# Antibody variants against a TfoX N-terminal domain protein

The starting design is an antibody Fv set against a TfoX N-terminal domain-containing protein from Alphaproteobacteria.

Target sequence: MSLSPDYQEFLAELFEPMGGVRFRKMFGGAGVFRQGLNFAVVADDTLYFKADETTFRDFDDEDCGPFVYSTDPYKAMTGYRLAPERLYDAPDDFTTWARKAFAVAMRADLKKPPAKRKFTG

Starting design: VH: QVQLVQSGAEVKKPGASVKVSCKASGYTFNFKSIHWVRQAPGQGLEWMGYIMTSTGIAKYNEKFKGKATMTSDTSASTAYMELSSLRSDDTAVYYCARYNPWVIGAFAYWGQGTTVTVSS VL: DIVMTQSPSTLSASVGDRVTITCKASQSIDSALAWYQQKPGKAPKLLISDADTLESGVPSRFSGSGSGTEFTLTISSLQPDDFATYFCQQYEPGEYTFGQGTKLEIK

The predicted pose of the binder on its target:
Amino acid sequence: MSLSPDYQEFLAELFEPMGGVRFRKMFGGAGVFRQGLNFAVVADDTLYFKADETTFRDFDDEDCGPFVYSTDPYKAMTGYRLAPERLYDAPDDFTTWARKAFAVAMRADLKKPPAKRKFTG
Amino acid sequence: QVQLVQSGAEVKKPGASVKVSCKASGYTFNFKSIHWVRQAPGQGLEWMGYIMTSTGIAKYNEKFKGKATMTSDTSASTAYMELSSLRSDDTAVYYCARYNPWVIGAFAYWGQGTTVTVSS
Amino acid sequence: DIVMTQSPSTLSASVGDRVTITCKASQSIDSALAWYQQKPGKAPKLLISDADTLESGVPSRFSGSGSGTEFTLTISSLQPDDFATYFCQQYEPGEYTFGQGTKLEIK
Repeated sequence: MSLSPDYQEFLAELFEPMGGVRFRKMFGGAGVFRQGLNFAVVADDTLYFKADETTFRDFDDEDCGPFVYSTDPYKAMTGYRLAPERLYDAPDDFTTWARKAFAVAMRADLKKPPAKRKFTG
Repeated sequence: QVQLVQSGAEVKKPGASVKVSCKASGYTFNFKSIHWVRQAPGQGLEWMGYIMTSTGIAKYNEKFKGKATMTSDTSASTAYMELSSLRSDDTAVYYCARYNPWVIGAFAYWGQGTTVTVSS
Repeated sequence: DIVMTQSPSTLSASVGDRVTITCKASQSIDSALAWYQQKPGKAPKLLISDADTLESGVPSRFSGSGSGTEFTLTISSLQPDDFATYFCQQYEPGEYTFGQGTKLEIK
């Protein structure tokens, strides 16, 4: 699994309007972070947004399923959903979806005991 | 090797305009934001804004809205910044810069700078 | 807006000295801080990103530390080539702000 330089640079430009976004290399790809919270992942040049019950319908409506990283045995990260490909040509809409993914990450962090919280803002 | 080469120094009168260019070269051209930073004589660095080369959309520091217009020509691998209604306090060196995509906002590549002098 | 405040504004030092420059952010920026060196008539040169990550080709005598609101740049043994102006810069929000600069002069 890899993250190509061209794809990473393309995503960096799309994320720039959101502000404060950083990539961190992870085995097989990268994590996408803002203010200490992971809100998206990239694997095999494919972007997945963090999602929860408040946003799953948005992804279902776009036929965007979970991040599957093994098919034998089947393994998926059900808290991450495929970013709709149409967003790559719609920077304003991309930013809206990215902000919703960050809100998911914030809700998840707030459920943690205060000592385990990661949010830095 | 990535390089940013800017247009030459300009001397202008108050009320005129100026257009500074920033030509990227090195590798196969990618979609990358081009940022503009100014430095008045004896002063620090001031971020002005950027142009997204993938979309042509610009974002400006509020201080420079109405003063600066940022554009690009992707076929020429060139970004432009136009300053309008020049005043003497627009005298500065203007740099173009690009960040390392892994660390959005940390400017790893800089043009050589373009000196704009506004005097009567 | 996040204000970046450097101290000192001017620092006089001799070759071989250990010098420290500090930068304070008006609110937390996590580790989203860069350090630049600028010599007269030249563009800034990126030294450090992410508060502590040394850029390729930068001498190991340069180091950075800090997170949140307080950051330092240290030069462990000052060399003649190090006399320059140094800027910090934050990039956590969508707008980028620089510190006012620290001029490092020969004593």

All structures here are computed, and every statement about binding is a prediction from a modeled interface, not a measurement. Numbering is sequential along each chain.

The heavy chain covers an acidic target helix. Heavy Lys32 pairs with its Glu9, heavy Ser33, Thr53 and Ser54 hydrogen-bond to its Glu13, and both chains surround its Glu16. Light Asp30 and Asp50 form salt bridges with target Arg22 on a nearby strand. Each round mutates the incumbent, the best design so far, and is compared with it.

## CDR-L3 and the surroundings of target Glu16

Round 1 combines heavy Ile51Thr with light Glu92Tyr, and predicted affinity falls sharply. In the incumbent, heavy Ile51 has no lasting target contact and light Glu92 only grazes target Gly20, Arg34 and Gln35. The variant cannot be placed reliably, and the contacts do not explain the loss.

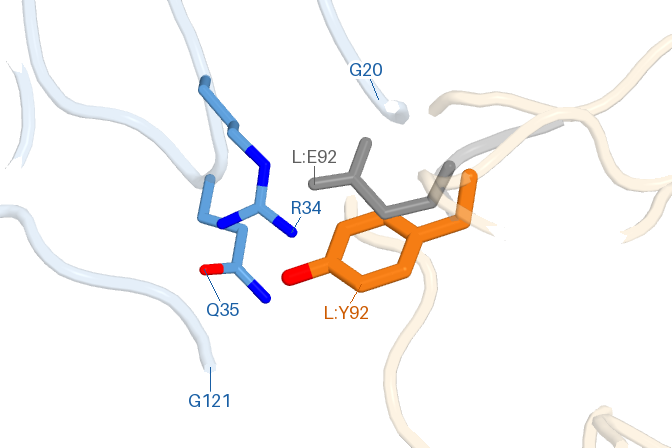
Light Glu92Tyr, laid onto the earlier pose near target Gly20, Arg34 and Gln35, with the old side chain gray, the new one orange and target residues blue. Throughout, dashed lines are the polar contacts of just the one model drawn; the text counts only contacts that most of the models share.

Round 2, heavy Tyr99Met with light Glu92Phe, ranks level with the incumbent, which stays. The methionine still rests against target Glu16 but lacks tyrosine's hydrogen bond. The phenylalanine lies along target Arg34 and Gln35 and bonds backbone to backbone with Gly20, so gain and loss may cancel.

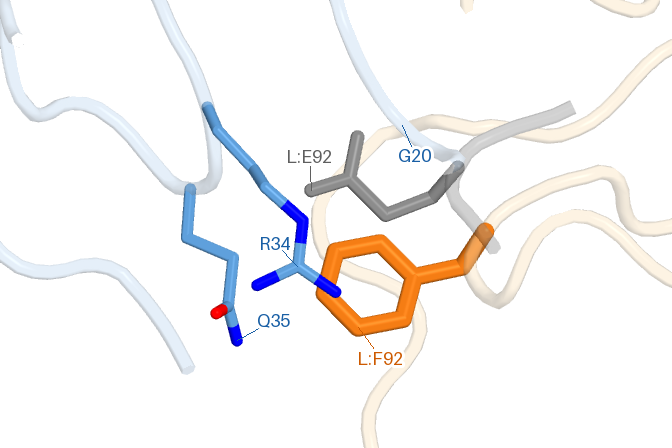
Light Glu92Phe beside target Gly20, Arg34 and Gln35.

In round 3, heavy Tyr50Gln and Ile104Asn are predicted to be severely damaging. Both original side chains press against target Glu16, and the CDR-H3 isoleucine also covers target Ala12 and Val21. No dependable pose emerges, plausibly because polar amides replace this nonpolar packing poorly.

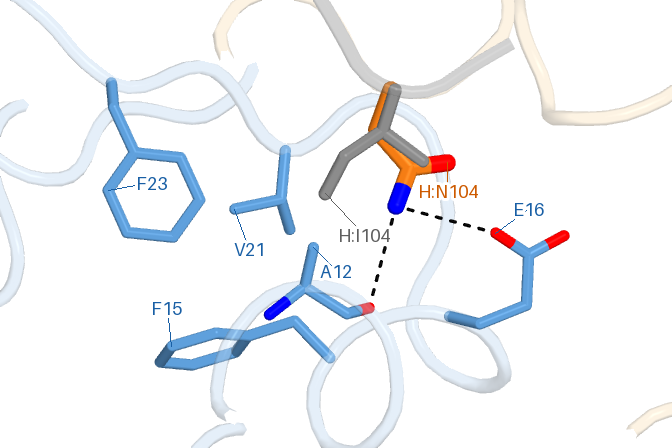
Heavy Ile104Asn among target Ala12, Phe15, Glu16 and Val21.

Round 4 pairs heavy Ser33Arg with heavy Tyr99His and ranks far lower, with no settled pose. The serine hydrogen-bonds to target Glu13 and Glu16, and the tyrosine to Glu16. Arginine complements their charge but may be too long for the space, though the histidine could share the blame.

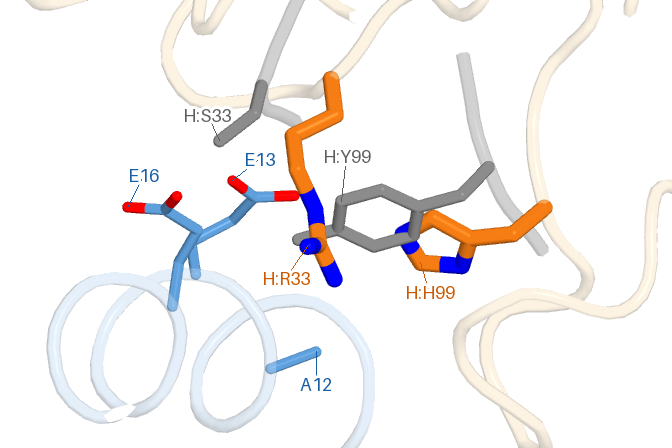
Heavy Ser33Arg and Tyr99His with target Ala12, Glu13 and Glu16.

## Target Arg22 and the acidic helix

Round 5, heavy Asn30Phe with light Asp30Glu, is computed to be unfavorable. The asparagine has no consistent partner, while the aspartate pairs with target Arg22 and touches Thr120. Glutamate keeps the charge, but the pose is uncertain, so its extra length and the phenylalanine's bulk both remain suspects.

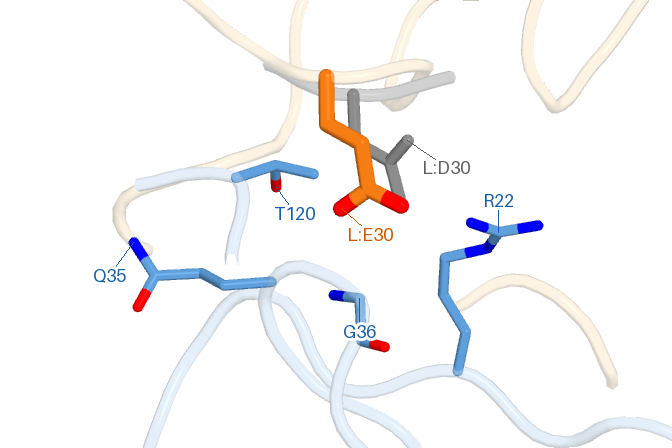
Light Asp30Glu near target Arg22, Gln35 and Thr120.

With heavy Ser54Phe and light Gly94Ser in round 6, predicted affinity drops steeply and the pose is unresolved. Heavy Ser54, in CDR-H2, holds target Glu13 through backbone and side chain, whereas light Gly94 has no regular contact. A ring may crowd the helix.

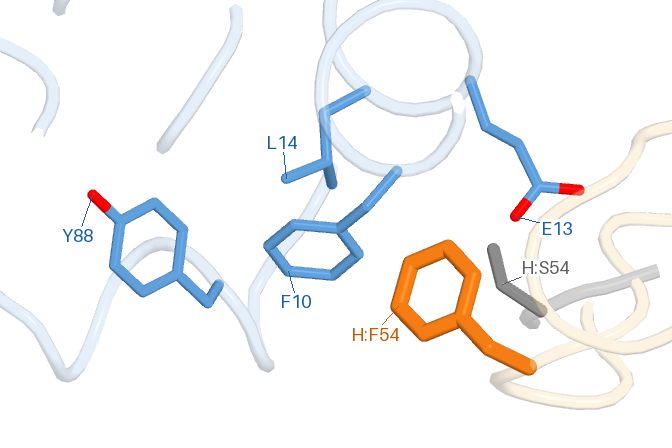
Heavy Ser54Phe with target Phe10, Glu13, Leu14 and Tyr88.

Round 7 introduces heavy Lys32Arg and Tyr99Lys, which are predicted to diminish binding greatly. They replace the lysine paired with target Glu9 and the ring lying against target Glu16. No reliable pose results, suggesting that positive charge alone does not satisfy this acidic surface.

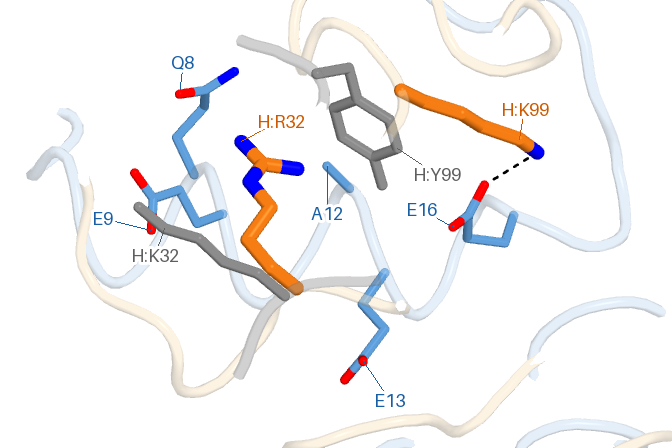
Heavy Lys32Arg and Tyr99Lys along target Glu9, Glu13 and Glu16.

In round 8, heavy Ser54His with heavy Pro101Phe ranks far lower and cannot be positioned with confidence. The CDR-H3 proline sits against target Glu9, its backbone bonded to target Gln8. Losing its rigidity could reshape the loop, while histidine adds bulk beside target Glu13.

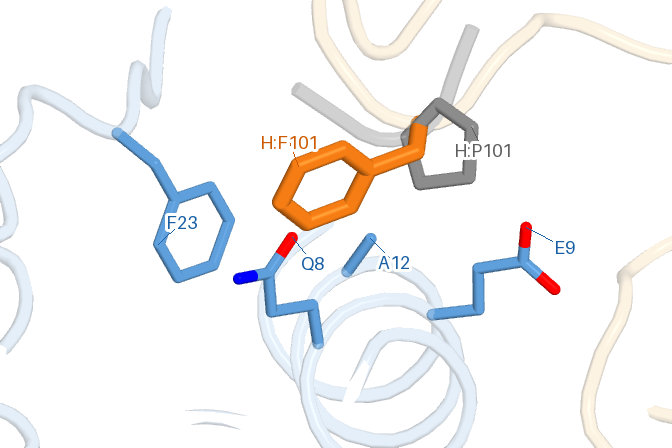
Heavy Pro101Phe near target Gln8, Glu9, Ala12 and Phe23.

Round 9, heavy Asn30Ser plus heavy Ser54Phe, is computed to be strongly unfavorable, again without a trustworthy pose. Of the replaced residues, only heavy Ser54 engages the target, at Glu13. Rings there have now fared badly with different companions, strengthening the case for crowding.

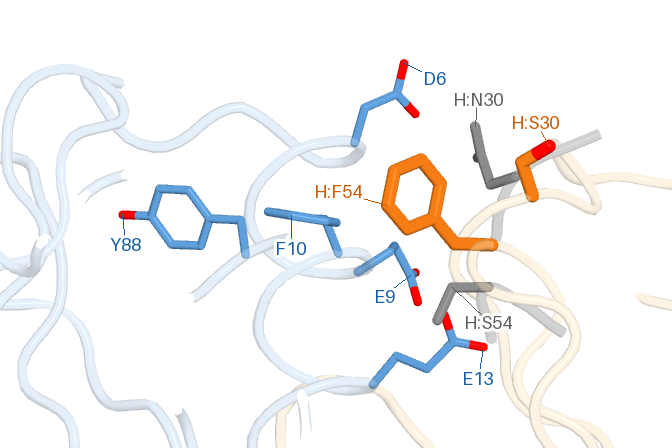
Heavy Ser54Phe and Asn30Ser with target Asp6, Glu9, Phe10 and Glu13.

Round 10 brings heavy Ser33Val and Tyr50His, predicted to be highly damaging. Valine removes a hydroxyl facing target Glu13 and Glu16, and histidine shrinks the ring against Glu16. Either could matter, and the pose is too uncertain to separate them.

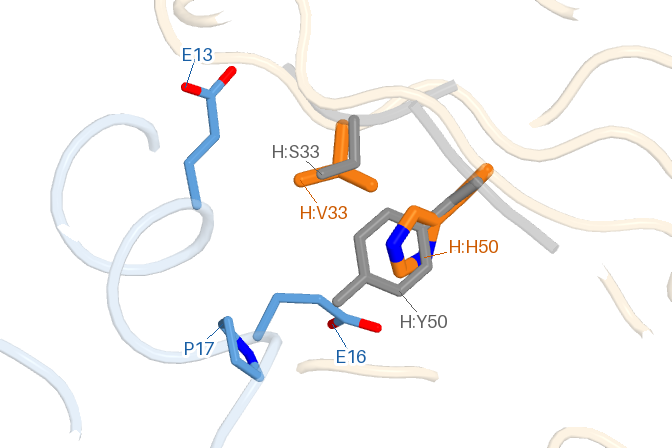
Heavy Ser33Val and Tyr50His beside target Glu13, Glu16 and Pro17.

## CDR-H2 and the light-chain rim

In round 11, heavy Met52Gln and light Asp30Phe are predicted to boost binding greatly, and the variant becomes the incumbent. Glutamine keeps methionine's contact with target Glu13 and adds hydrogen bonds to that residue's backbone and to Glu16. In CDR-L1, phenylalanine gives up the salt bridge to target Arg22 and settles against target Gln35, Phe119 and Gly121.

Elsewhere, heavy Ile104 gains contact with target Phe15 and a backbone bond to Val21, and light Asp50 pairs with target Arg24, although some other hydrogen bonds to target Glu13 and Glu16 disappear. An amide by the acidic helix and a ring by the loops both look well matched, but neither can be credited alone.

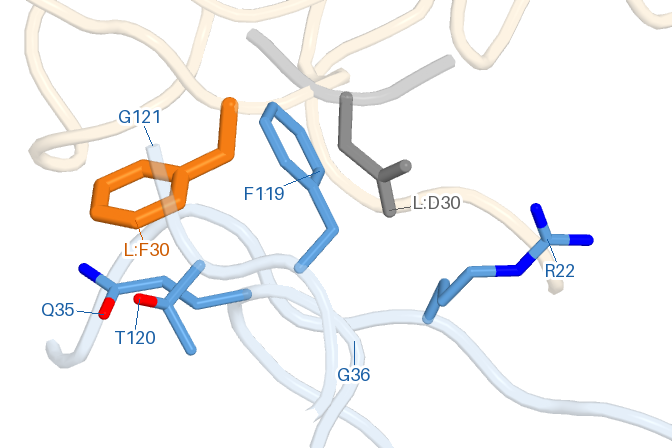
Light Asp30Phe with target Arg22, Gln35, Phe119 and Gly121.

Round 12 adds heavy Thr55Phe and light Gly94Ala, and predicted affinity rises, so both carry forward. Where threonine only brushes target Pro91, phenylalanine spans a hydrophobic patch of target Phe10, Leu14 and Pro91. The CDR-L3 alanine meets target Pro17, replacing glycine's faint contact with Gly19. Burying more nonpolar surface probably helps. Target Glu16 also regains its hydrogen bond from light Tyr96 and loses the one from heavy Gln52.

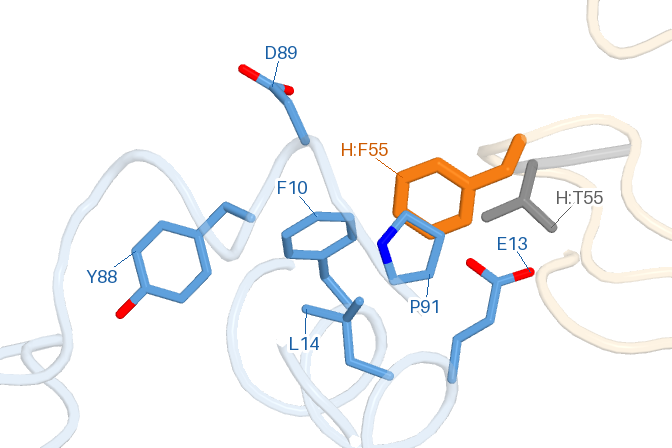
Heavy Thr55Phe among target Phe10, Leu14, Tyr88 and Pro91.

## Around target Glu13, Glu16 and Arg22

Round 13, heavy Asn30Ser with heavy Ser33Thr, is predicted to be tolerated without gain, and the incumbent stays. Heavy Asn30 by now hydrogen-bonds to target Asp6 and Glu9, and serine keeps only Glu9. At heavy position 33, bonding shifts from target Glu16 to Glu13. Threonine resembles the valine of round 10 but retains a hydroxyl, which may explain why it is accepted.

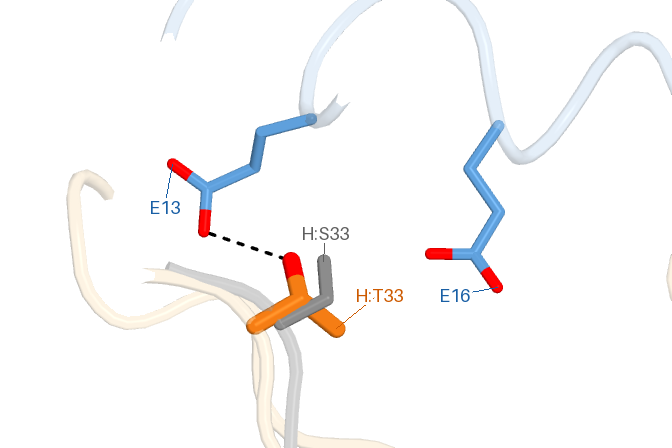
Heavy Ser33Thr beside target Glu13 and Glu16.

Round 14 tests heavy Ser54Lys with light Asp50Arg and ranks far lower. Lysine still touches target Phe10 but loses serine's bonds to Glu13, and heavy Phe55 slips off target Phe10. In CDR-L2, arginine turns the salt bridge with target Arg22 into a close meeting of positive charges. Both bulk and repulsion may contribute.

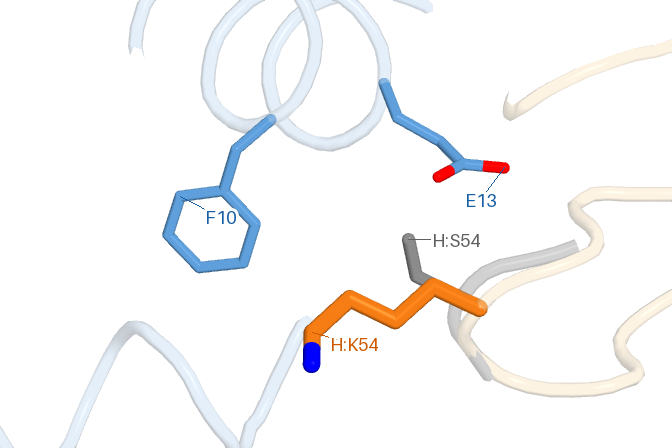
Heavy Ser54Lys with target Phe10 and Glu13.

In round 15, light Ser31Asp and Pro93Ser are computed to be favorable, giving a new incumbent. Light Ser31 has no stable contact, whereas aspartate forms a salt bridge with target Arg22, against which heavy Val103 and light Tyr91 now also rest. Light position 93 only skims target Gly19 before and after. The added charge pair is the likelier cause, though it is not tested alone.

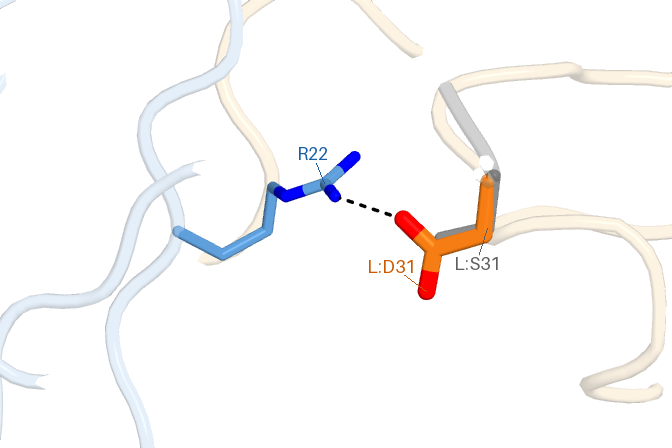
Light Ser31Asp beside target Arg22.

Round 16, heavy Ser54Gly with light Phe30Trp, leaves predicted affinity about unchanged and is not carried forward. Tryptophan covers target Gln35 and Phe119 as phenylalanine does. Glycine gives up serine's contacts with target Phe10 and Glu13 at no evident net cost, suggesting that small size matters more here than hydrogen bonding.

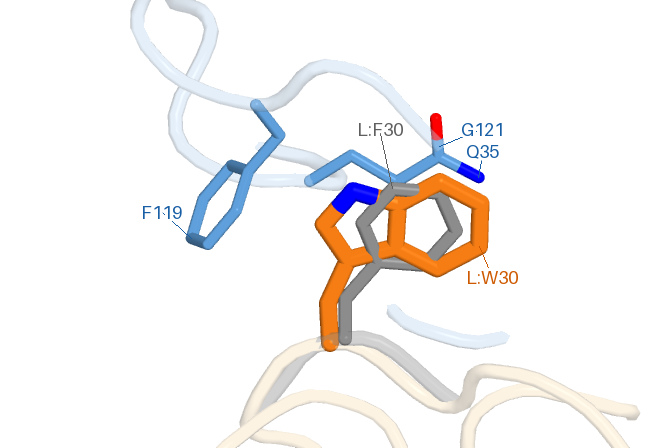
Light Phe30Trp with target Gln35, Phe119 and Gly121.

Round 17 combines heavy Phe29Met and Tyr99Asn and ranks alongside the incumbent, which is retained. Methionine reaches target Asp6, where phenylalanine has no persistent contact. Asparagine keeps a hydrogen bond to target Glu16 but loses the ring's packing. Heavy Lys59 gains a salt bridge to target Asp92 while other contacts with target Leu3, Gln8 and Glu13 lapse, perhaps an even trade.

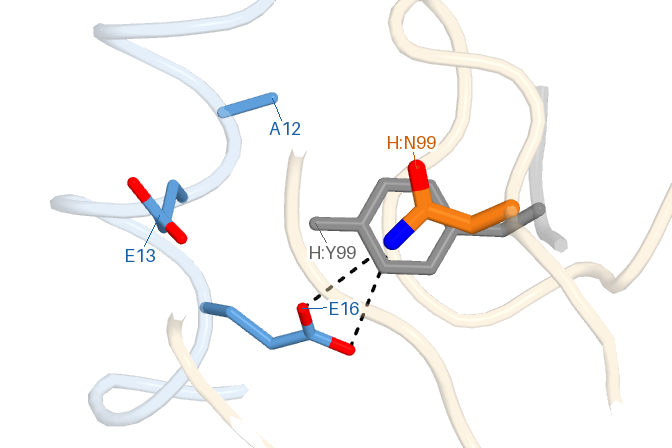
Heavy Tyr99Asn near target Ala12, Glu13 and Glu16.

## The whole interface

The best design overall is the round 15 variant, which ranks far above the start in predicted binding. It carries heavy Met52Gln and Thr55Phe, and light Asp30Phe, Ser31Asp, Pro93Ser and Gly94Ala.

Final design: VH: QVQLVQSGAEVKKPGASVKVSCKASGYTFNFKSIHWVRQAPGQGLEWMGYIQTSFGIAKYNEKFKGKATMTSDTSASTAYMELSSLRSDDTAVYYCARYNPWVIGAFAYWGQGTTVTVSS VL: DIVMTQSPSTLSASVGDRVTITCKASQSIFDALAWYQQKPGKAPKLLISDADTLESGVPSRFSGSGSGTEFTLTISSLQPDDFATYFCQQYESAEYTFGQGTKLEIK

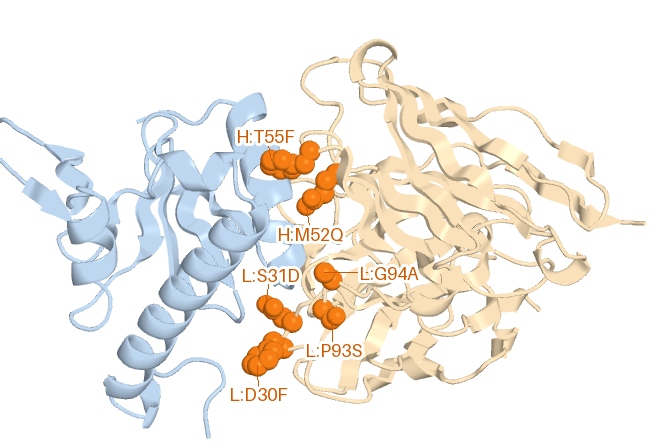
The whole final complex, with the target pale blue, the binder pale orange and side chains that differ from the start as orange spheres.

Mutations come in pairs throughout, so preferences at single positions are inferences. Around target Glu13 and Glu16, the predictions favor neutral hydrogen-bonding groups: serine or threonine at heavy 33 and glutamine at heavy 52, supported by heavy His35 and light Tyr96. Heavy 54 is best kept small, while heavy 99 accepts tyrosine, methionine or asparagine.

Around that polar center, they favor keeping the packing of heavy Tyr50, Pro101, Trp102 and Ile104. They also favor aromatic rings at heavy 55, over target Phe10, Leu14 and Pro91, and at light 30, against target Gln35 and Phe119. Alanine at light 94 suits target Pro17, and aspartates at light 31 and 50 suit target Arg22.

The predictions disfavor bulk at heavy 54, arginine or valine at heavy 33, lysine or histidine at heavy 99, a polar replacement for heavy Ile104, and positive charge facing target Arg22.